# Editing a nanobody against an archaeal helix-turn-helix protein

The site on this archaeal helix-turn-helix type 11 domain-containing protein posed a problem of mixed chemistry. Its helices and loops placed nonpolar and aromatic side chains among lysines and glutamates, so a binder had to cover greasy surface without stripping water from charged groups and leaving them unpartnered.

Target sequence: MSIQEKIKDILMQHIGKDNAIPSVEIANQLGIDAGSSKVTIRRKIKKTMIEYELPFASTNKGYYLKTIRF

Starting nanobody (VHH, 125 residues): QVQLVESGGGSVQAGGSLRLSCAASGQSSLGGFRGWFRQAPGKEREGVAFLIKVDGSTYYADSVKGRFTVSLDNAKNTVYLQMNSLKPEDTALYYCAADAIWSSGDRRVIDLDYWGQGTQVTVSA

Predicted structure:
Amino acid sequence: MSIQEKIKDILMQHIGKDNAIPSVEIANQLGIDAGSSKVTIRRKIKKTMIEYELPFASTNKGYYLKTIRF
Amino acid sequence: QVQLVESGGGSVQAGGSLRLSCAASGQSSLGGFRGWFRQAPGKEREGVAFLIKVDGSTYYADSVKGRFTVSLDNAKNTVYLQMNSLKPEDTALYYCAADAIWSSGDRRVIDLDYWGQGTQVTVSA
Repeated sequence: MSIQEKIKDILMQHIGKDNAIPSVEIANQLGIDAGSSKVTIRRKIKKTMIEYELPFASTNKGYYLKTIRF
Repeated sequence: QVQLVESGGGSVQAGGSLRLSCAASGQSSLGGFRGWFRQAPGKEREGVAFLIKVDGSTYYADSVKGRFTVSLDNAKNTVYLQMNSLKPEDTALYYCAADAIWSSGDRRVIDLDYWGQGTQVTVSA
């Protein structure tokens, strides 16, 4: 399973702004060591969003699947 | 623009089945997300079943796993929700949703921008 596929599976469980998952927790679930930066995680999430054409977004609390109409 | 139109709702007895359809019409710049949500009276809206167009992956709420199946007919631009072994707690207004793609230069903007008006499902004991 690719890194992008794993990120997709994680974020599909986090629907809406109030259910955001912090980037540190995403890194932990991916098995990424303490040497990873937030920039690296953000880049991987952006690549996933483009690859799967999915509406991911972020706040200071983390990443989520956007549901802007509700 | 795009309109999402749900159909297939109705009343059934517990244990019954229904198949919901969500047809996209008009010009569309739809992305990879297709989803069914529901809202029961006095409850918050919840996700039910999601499908990712790119790889066909599906995701289900724990309460519907094994009973509901989401699928997509790309040729008809229609997503389906097959609901089997229906229970009274499945009673709700069911909405379909899809994301939109917009390109600005070399950037892609992807938003969950299209929602149907909903179709009622009522399951009696």

Every structure and binding outcome here was computed, judged from a modelled interface rather than measured. Numbering runs sequentially along each chain, not by an antibody scheme, and residues belong to the binder unless marked as the target's. Each mutant was made from the best design so far, the incumbent, and compared with it.

## 1. D99N

The D99N mutant's predicted affinity rose above that of the starting design. In CDR3, D99 had rested against target P55; N99 kept that contact and added a hydrogen bond to the backbone of target E53. An amide can donate a hydrogen bond where a carboxylate cannot, which plausibly explained the gain. Elsewhere, F37 met target F70, and D113 reached target T67 and the backbone of target I68. D99N was carried forward.

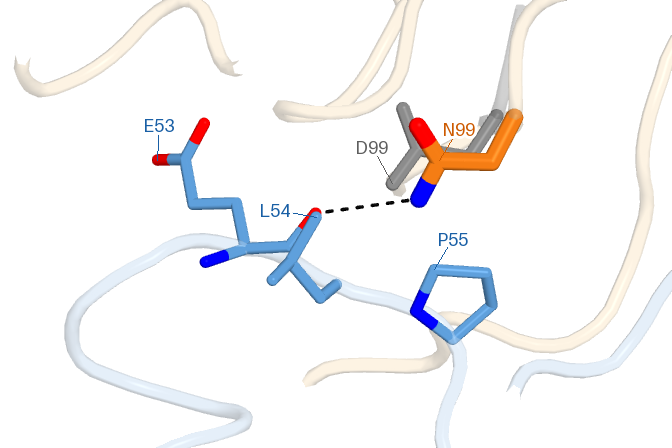
D99N beside target E53, L54 and P55, with the old side chain gray, the new one orange and target residues blue. The close-ups each come from a single predicted structure, whose polar contacts are dashed; the text follows the consensus of the predictions, so the two can differ.

## 2. G32N

Computationally, the binder carrying G32N bound far less favorably than the incumbent. In CDR1, G32 had formed a backbone-to-backbone hydrogen bond with target E53. N32 bonded to the backbone of target Y52 instead, while I52 and D55 lost their hold on that tyrosine and I52 also left target K8. Making room for a side chain here seemed to disturb CDR2.

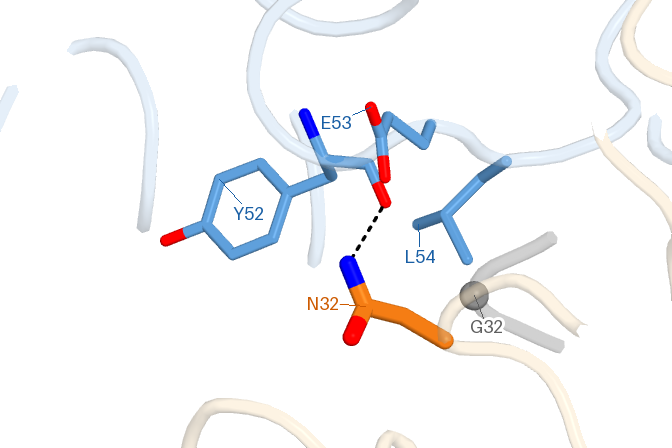
G32N with target Y52, E53 and L54.

## 3. Y59D

Much weaker binding was computed for Y59D. In CDR2, Y59 had lain against target M12 and hydrogen-bonded to target K8 and D9. The mutant could not be placed reliably, so its contacts were unknown. A short, acidic side chain would probably cover the methionine poorly and repel target D9.

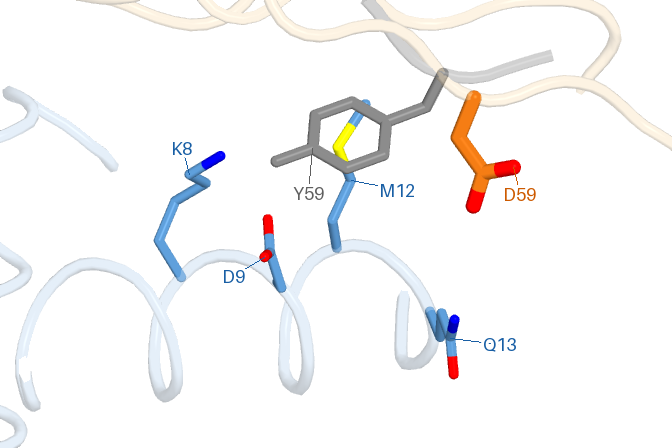
Y59D with target K8, D9, M12 and Q13.

## 4. R108G

Set against the incumbent, R108G was predicted to be a weaker binder. R108 in CDR3 had donated a hydrogen bond to the backbone of target I50, whereas glycine made no lasting contact with the target. Losing that bond was the likely cost, perhaps along with a floppier loop.

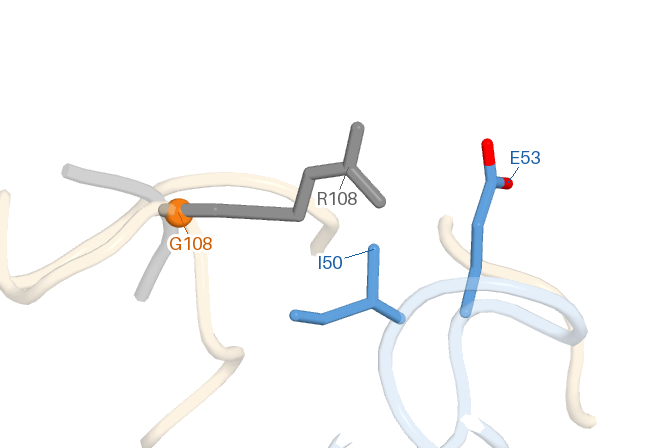
R108G with target I50 and E53.

## 5. F33N

The F33N mutant's predicted affinity sank below the incumbent's. The CDR1 ring had sat against target M12 and L65; asparagine instead hydrogen-bonded to the backbone of target Y52 and E53. The binder shifted, and target F70 exchanged F37 and R45 for F50 and Y59 as partners. The new polar bonds apparently did not repay the lost aromatic contact.

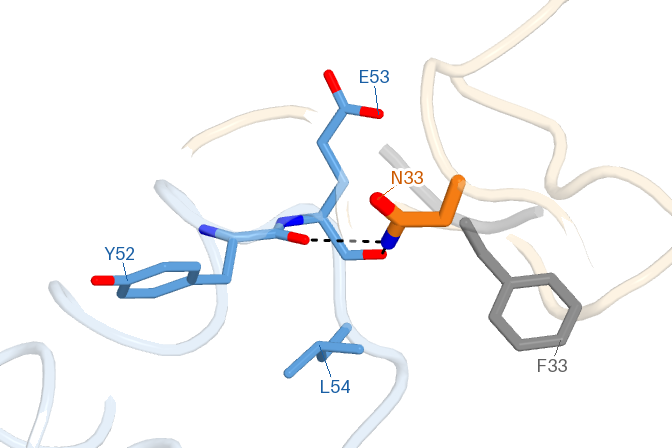
F33N with target Y52, E53 and L54, the old binder laid onto the new pose.

## 6. I52D

In the calculations, the binder carrying I52D compared very unfavorably with the incumbent. I52 in CDR2 had nestled among target K8, M12, Y52 and L54, and no dependable binding arrangement emerged for the mutant. Burying a carboxylate in these largely nonpolar surroundings probably cost more than the nearby lysine could offset.

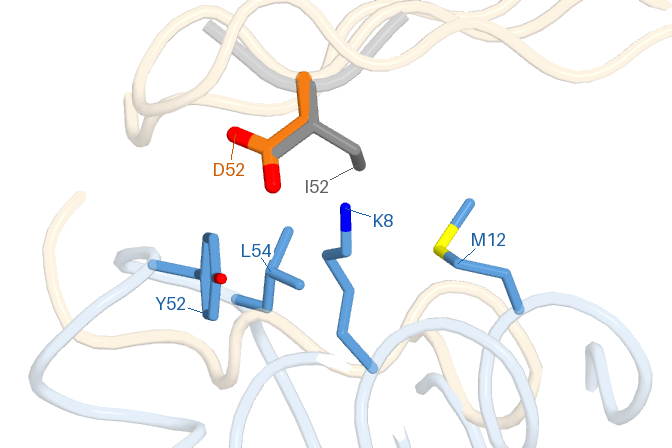
I52D laid onto the earlier design's pose, with target K8, M12, Y52 and L54.

## 7. I110N

Binding was computed to be essentially unaltered by I110N. In CDR3, I110 had touched target E53, L54 and P55, and asparagine retained only the proline. D111 gained contact with target I68 while D113 lost target T67. Either the isoleucine's extra contacts contributed little or the rearrangement compensated. The edit was not kept.

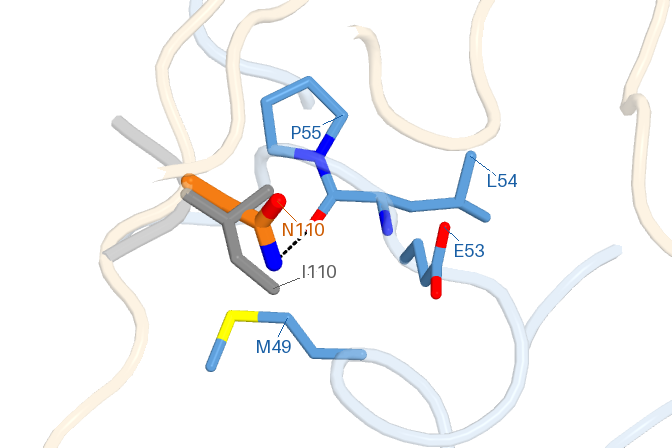
I110N with target M49, E53, L54 and P55.

## 8. D55N

Beside the incumbent, D55N was a far weaker binder in the prediction. D55 in CDR2 had formed a salt bridge with target K8 and leaned on target Y52, despite lying near the like charge of target E5. N55 only grazed the lysine and tyrosine. Since the edit removed charge while nearly preserving shape, the salt bridge appeared to matter much more than the repulsion.

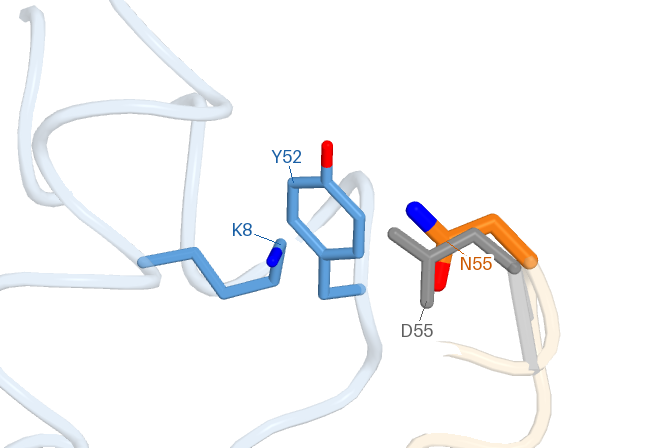
D55N with target K8 and Y52.

## 9. F33L

Predicted affinity fell below the incumbent's with F33L. Leucine kept target L65 and picked up target L54 and P55, but gave up target M12, and F37 parted from target F70. Together with F33N, this suggested that nonpolar character alone was insufficient and that the ring's size or flat shape mattered.

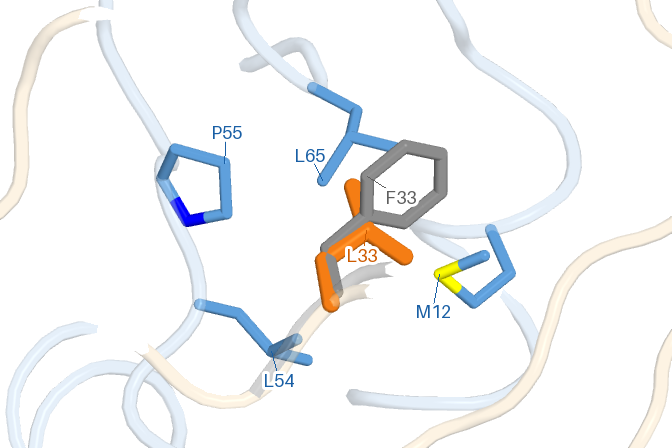
F33L with target M12, L54, P55 and L65.

## 10. G32S

Computationally, the G32S mutant bound less well than the incumbent. Serine preserved glycine's backbone bond with target E53, pressed against that residue and added a hydrogen bond to the backbone of target Y52. However, I52 lost target Y52 and F37 lost target F70. As with asparagine, a side chain here seemed to come at the expense of packing elsewhere.

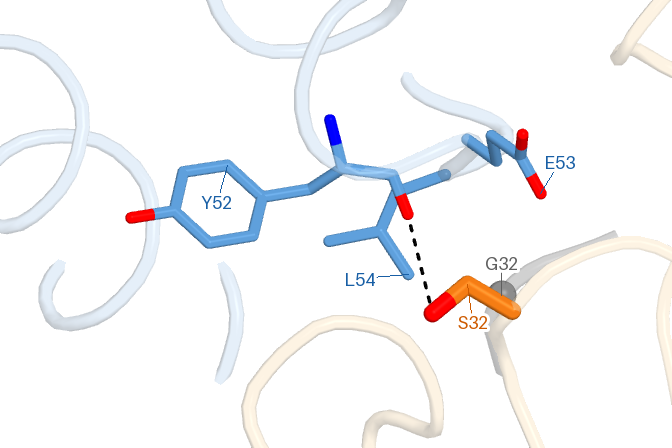
G32S with target Y52, E53 and L54.

## 11. I110F

The computed result for I110F was about the same binding as the incumbent's. The ring stayed on target E53 but traded target L54 and P55 for target M49 and I50. With both a small amide and a large aromatic accepted, position 110 looked tolerant. Isoleucine stayed.

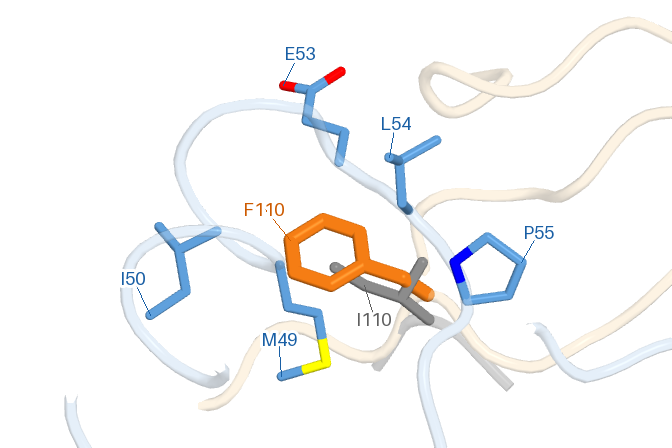
I110F with target M49, I50, E53, L54 and P55.

## 12. V54I

Set against the incumbent, V54I was modelled as a roughly equivalent binder. Both side chains at this CDR2 position lay against target Y52, so the extra carbon found no new partner. Framework R45 also came near the like charge of target R69. Valine was retained.

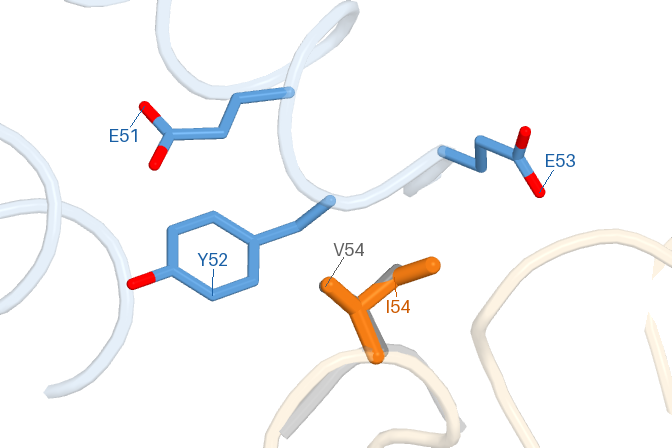
V54I with target E51, Y52 and E53.

## 13. Y59L

The Y59L mutant's predicted affinity climbed above the incumbent's. Leucine surrendered the tyrosine's hydrogen bonds to target K8 and D9, kept target M12 and reached target F70. Around it, F33 left target M12 and gained target P55 and T67, F37 moved from target F70 to target I68, and R45 also released target F70.

A compact nonpolar side chain touching both methionine and phenylalanine seemed worth more than the hydrogen bonds, although the wider repacking may have contributed. Y59L joined D99N in the new incumbent.

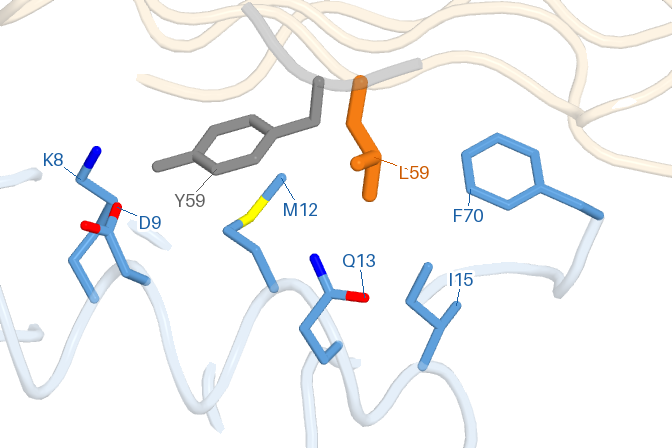
Y59L with target K8, D9, M12, Q13, I15 and F70.

## 14. L59K

As modelled, the binder carrying L59K bound unfavorably compared with the new incumbent. Lysine lay along target M12 and I15 but lost target F70, as did framework A61, and F50 traded target T67 for target L65. Along with Y59D, this suggested that charge of either sign suited this nonpolar patch poorly.

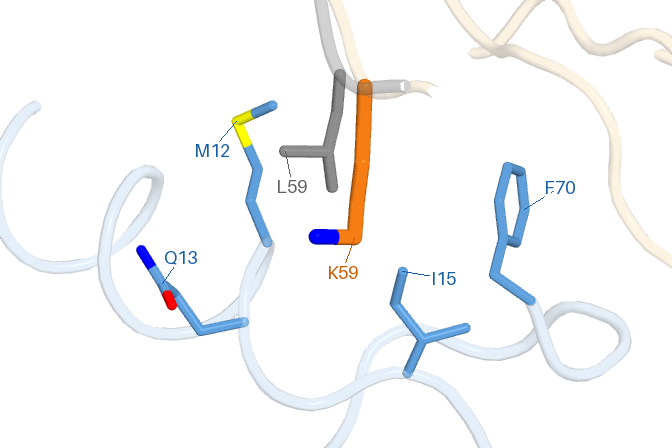
L59K with target M12, Q13, I15 and F70.

## 15. F50L

Weaker binding was computed for F50L. In CDR2, F50 had spanned target M12, I15, T67 and F70. Leucine reached only the last of these, and A61 lost its own contact with that residue. The broad ring probably bridged surfaces that a smaller, branched side chain could not cover together.

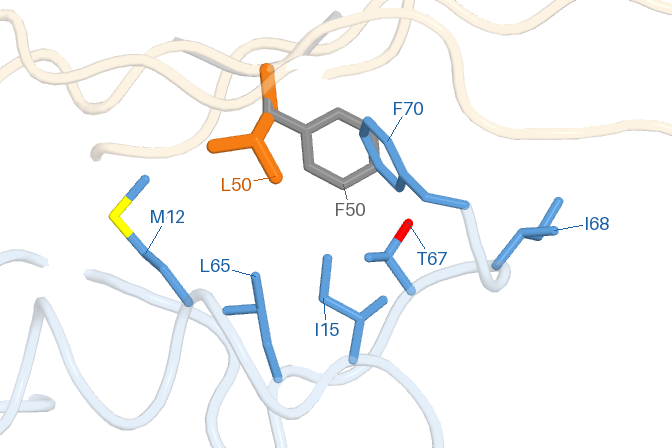
F50L with target M12, I15, L65, T67, I68 and F70.

## 16. F50A

Relative to the incumbent, F50A was predicted to be a much weaker binder. Alanine likewise kept only target F70, and A61 again lost it. The contacts alone did not explain why the penalty exceeded leucine's, but a methyl group would presumably leave a larger void.

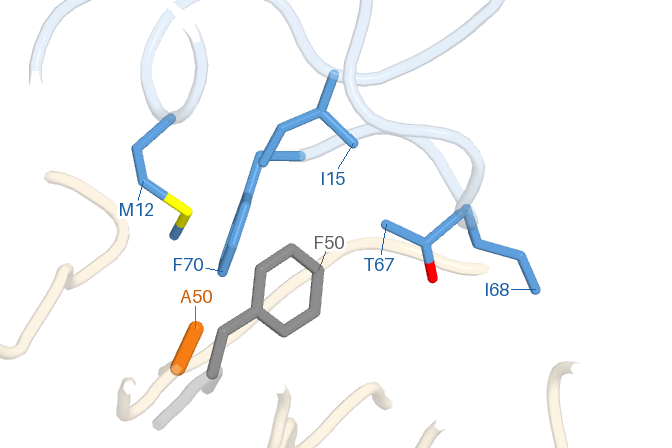
F50A with target M12, I15, T67, I68 and F70.

## 17. N99R

The N99R mutant's predicted affinity dropped far below the incumbent's. N99 had hydrogen-bonded to the backbone of target E53 and touched target P55; with arginine, the binder's position was too uncertain to assign contacts. Arginine can also donate hydrogen bonds, so its bulk or charge was the likelier problem. Of the three residues seen here, the neutral amide fared best.

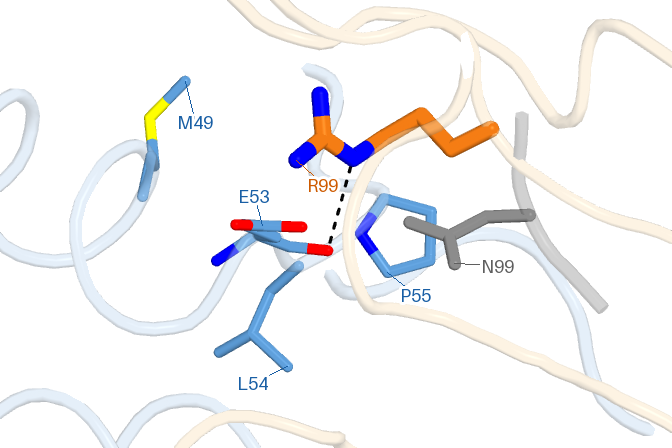
N99R with target M49, E53, L54 and P55.

## 18. G31L

Computationally, the binder carrying G31L bound much less favorably than the incumbent. G31 in CDR1 had only brushed target E53, yet leucine left no trustworthy model of the complex. So faint a contact did not explain the loss. Glycine may have allowed a close approach or a backbone conformation that leucine could not.

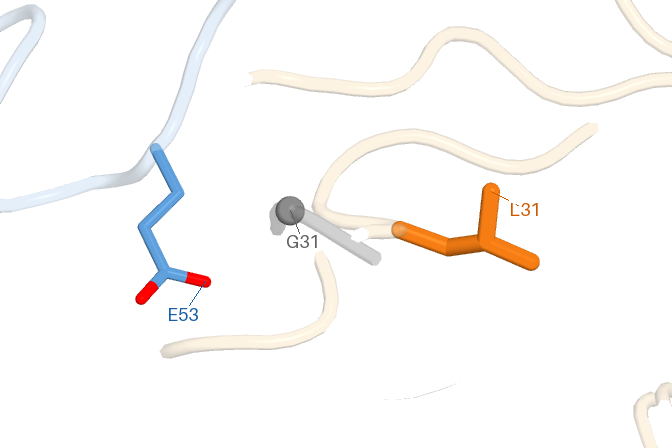
G31L with target E53.

## 19. G31Y

For G31Y, computed binding was far weaker than the incumbent's. Glycine's glancing contact with target E53 gave way to a complex with no reliable geometry. The similar results for aliphatic and aromatic replacements pointed to limited space or loop shape, though small side chains went untested.

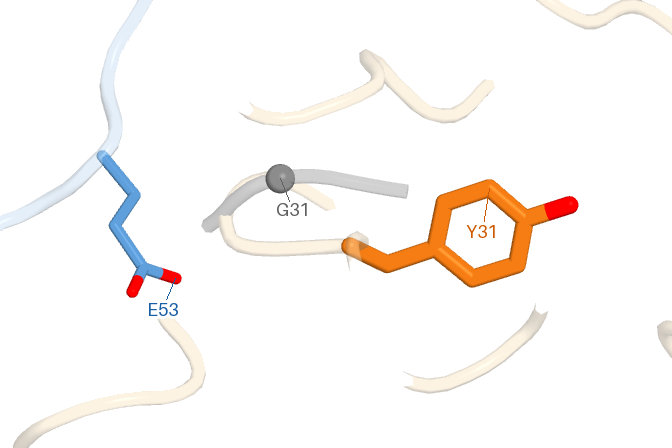
G31Y with target E53.

## The final design

The best design carried D99N and Y59L and was predicted to bind far better than the start, with a confidently modelled interface.

Final sequence: QVQLVESGGGSVQAGGSLRLSCAASGQSSLGGFRGWFRQAPGKEREGVAFLIKVDGSTLYADSVKGRFTVSLDNAKNTVYLQMNSLKPEDTALYYCAANAIWSSGDRRVIDLDYWGQGTQVTVSA

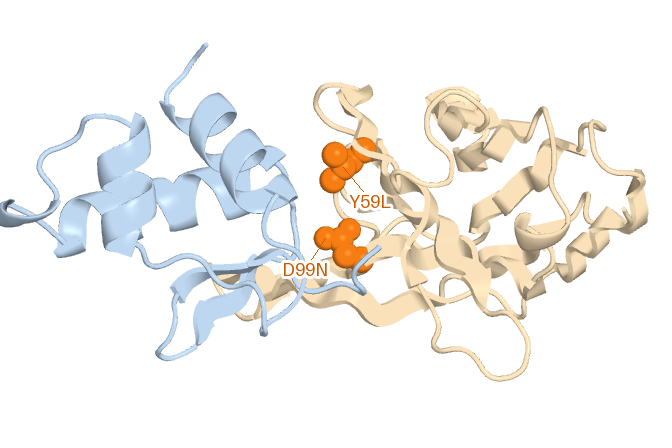
The whole final complex, with the target pale blue, the binder pale orange and the side chains that differ from the start as orange spheres.

## What this target wants from a binder

The predictions favored nonpolar cover for the surface around target M12, L54, L65 and F70. That meant phenylalanine at binder positions 33 and 50, isoleucine at 52 and leucine at 59. Around this core they favored a few well-placed polar groups: an acid at 55 for target K8, a neutral amide at 99 for the backbone of target E53, and arginine over glycine at 108. Glycine was preferred at 31 and at 32, whose backbone paired with that of target E53. Positions 54 and 110 tolerated the replacements tried, without gain.

The predictions argued against shrinking the rings at 33 and 50, placing charge at 52, 59 or 99, neutralizing D55, and adding bulk to the CDR1 glycines. A new hydrogen bond accompanied better predicted binding at 99, but not at 32 or 33, where it came with the loss of existing nonpolar contacts.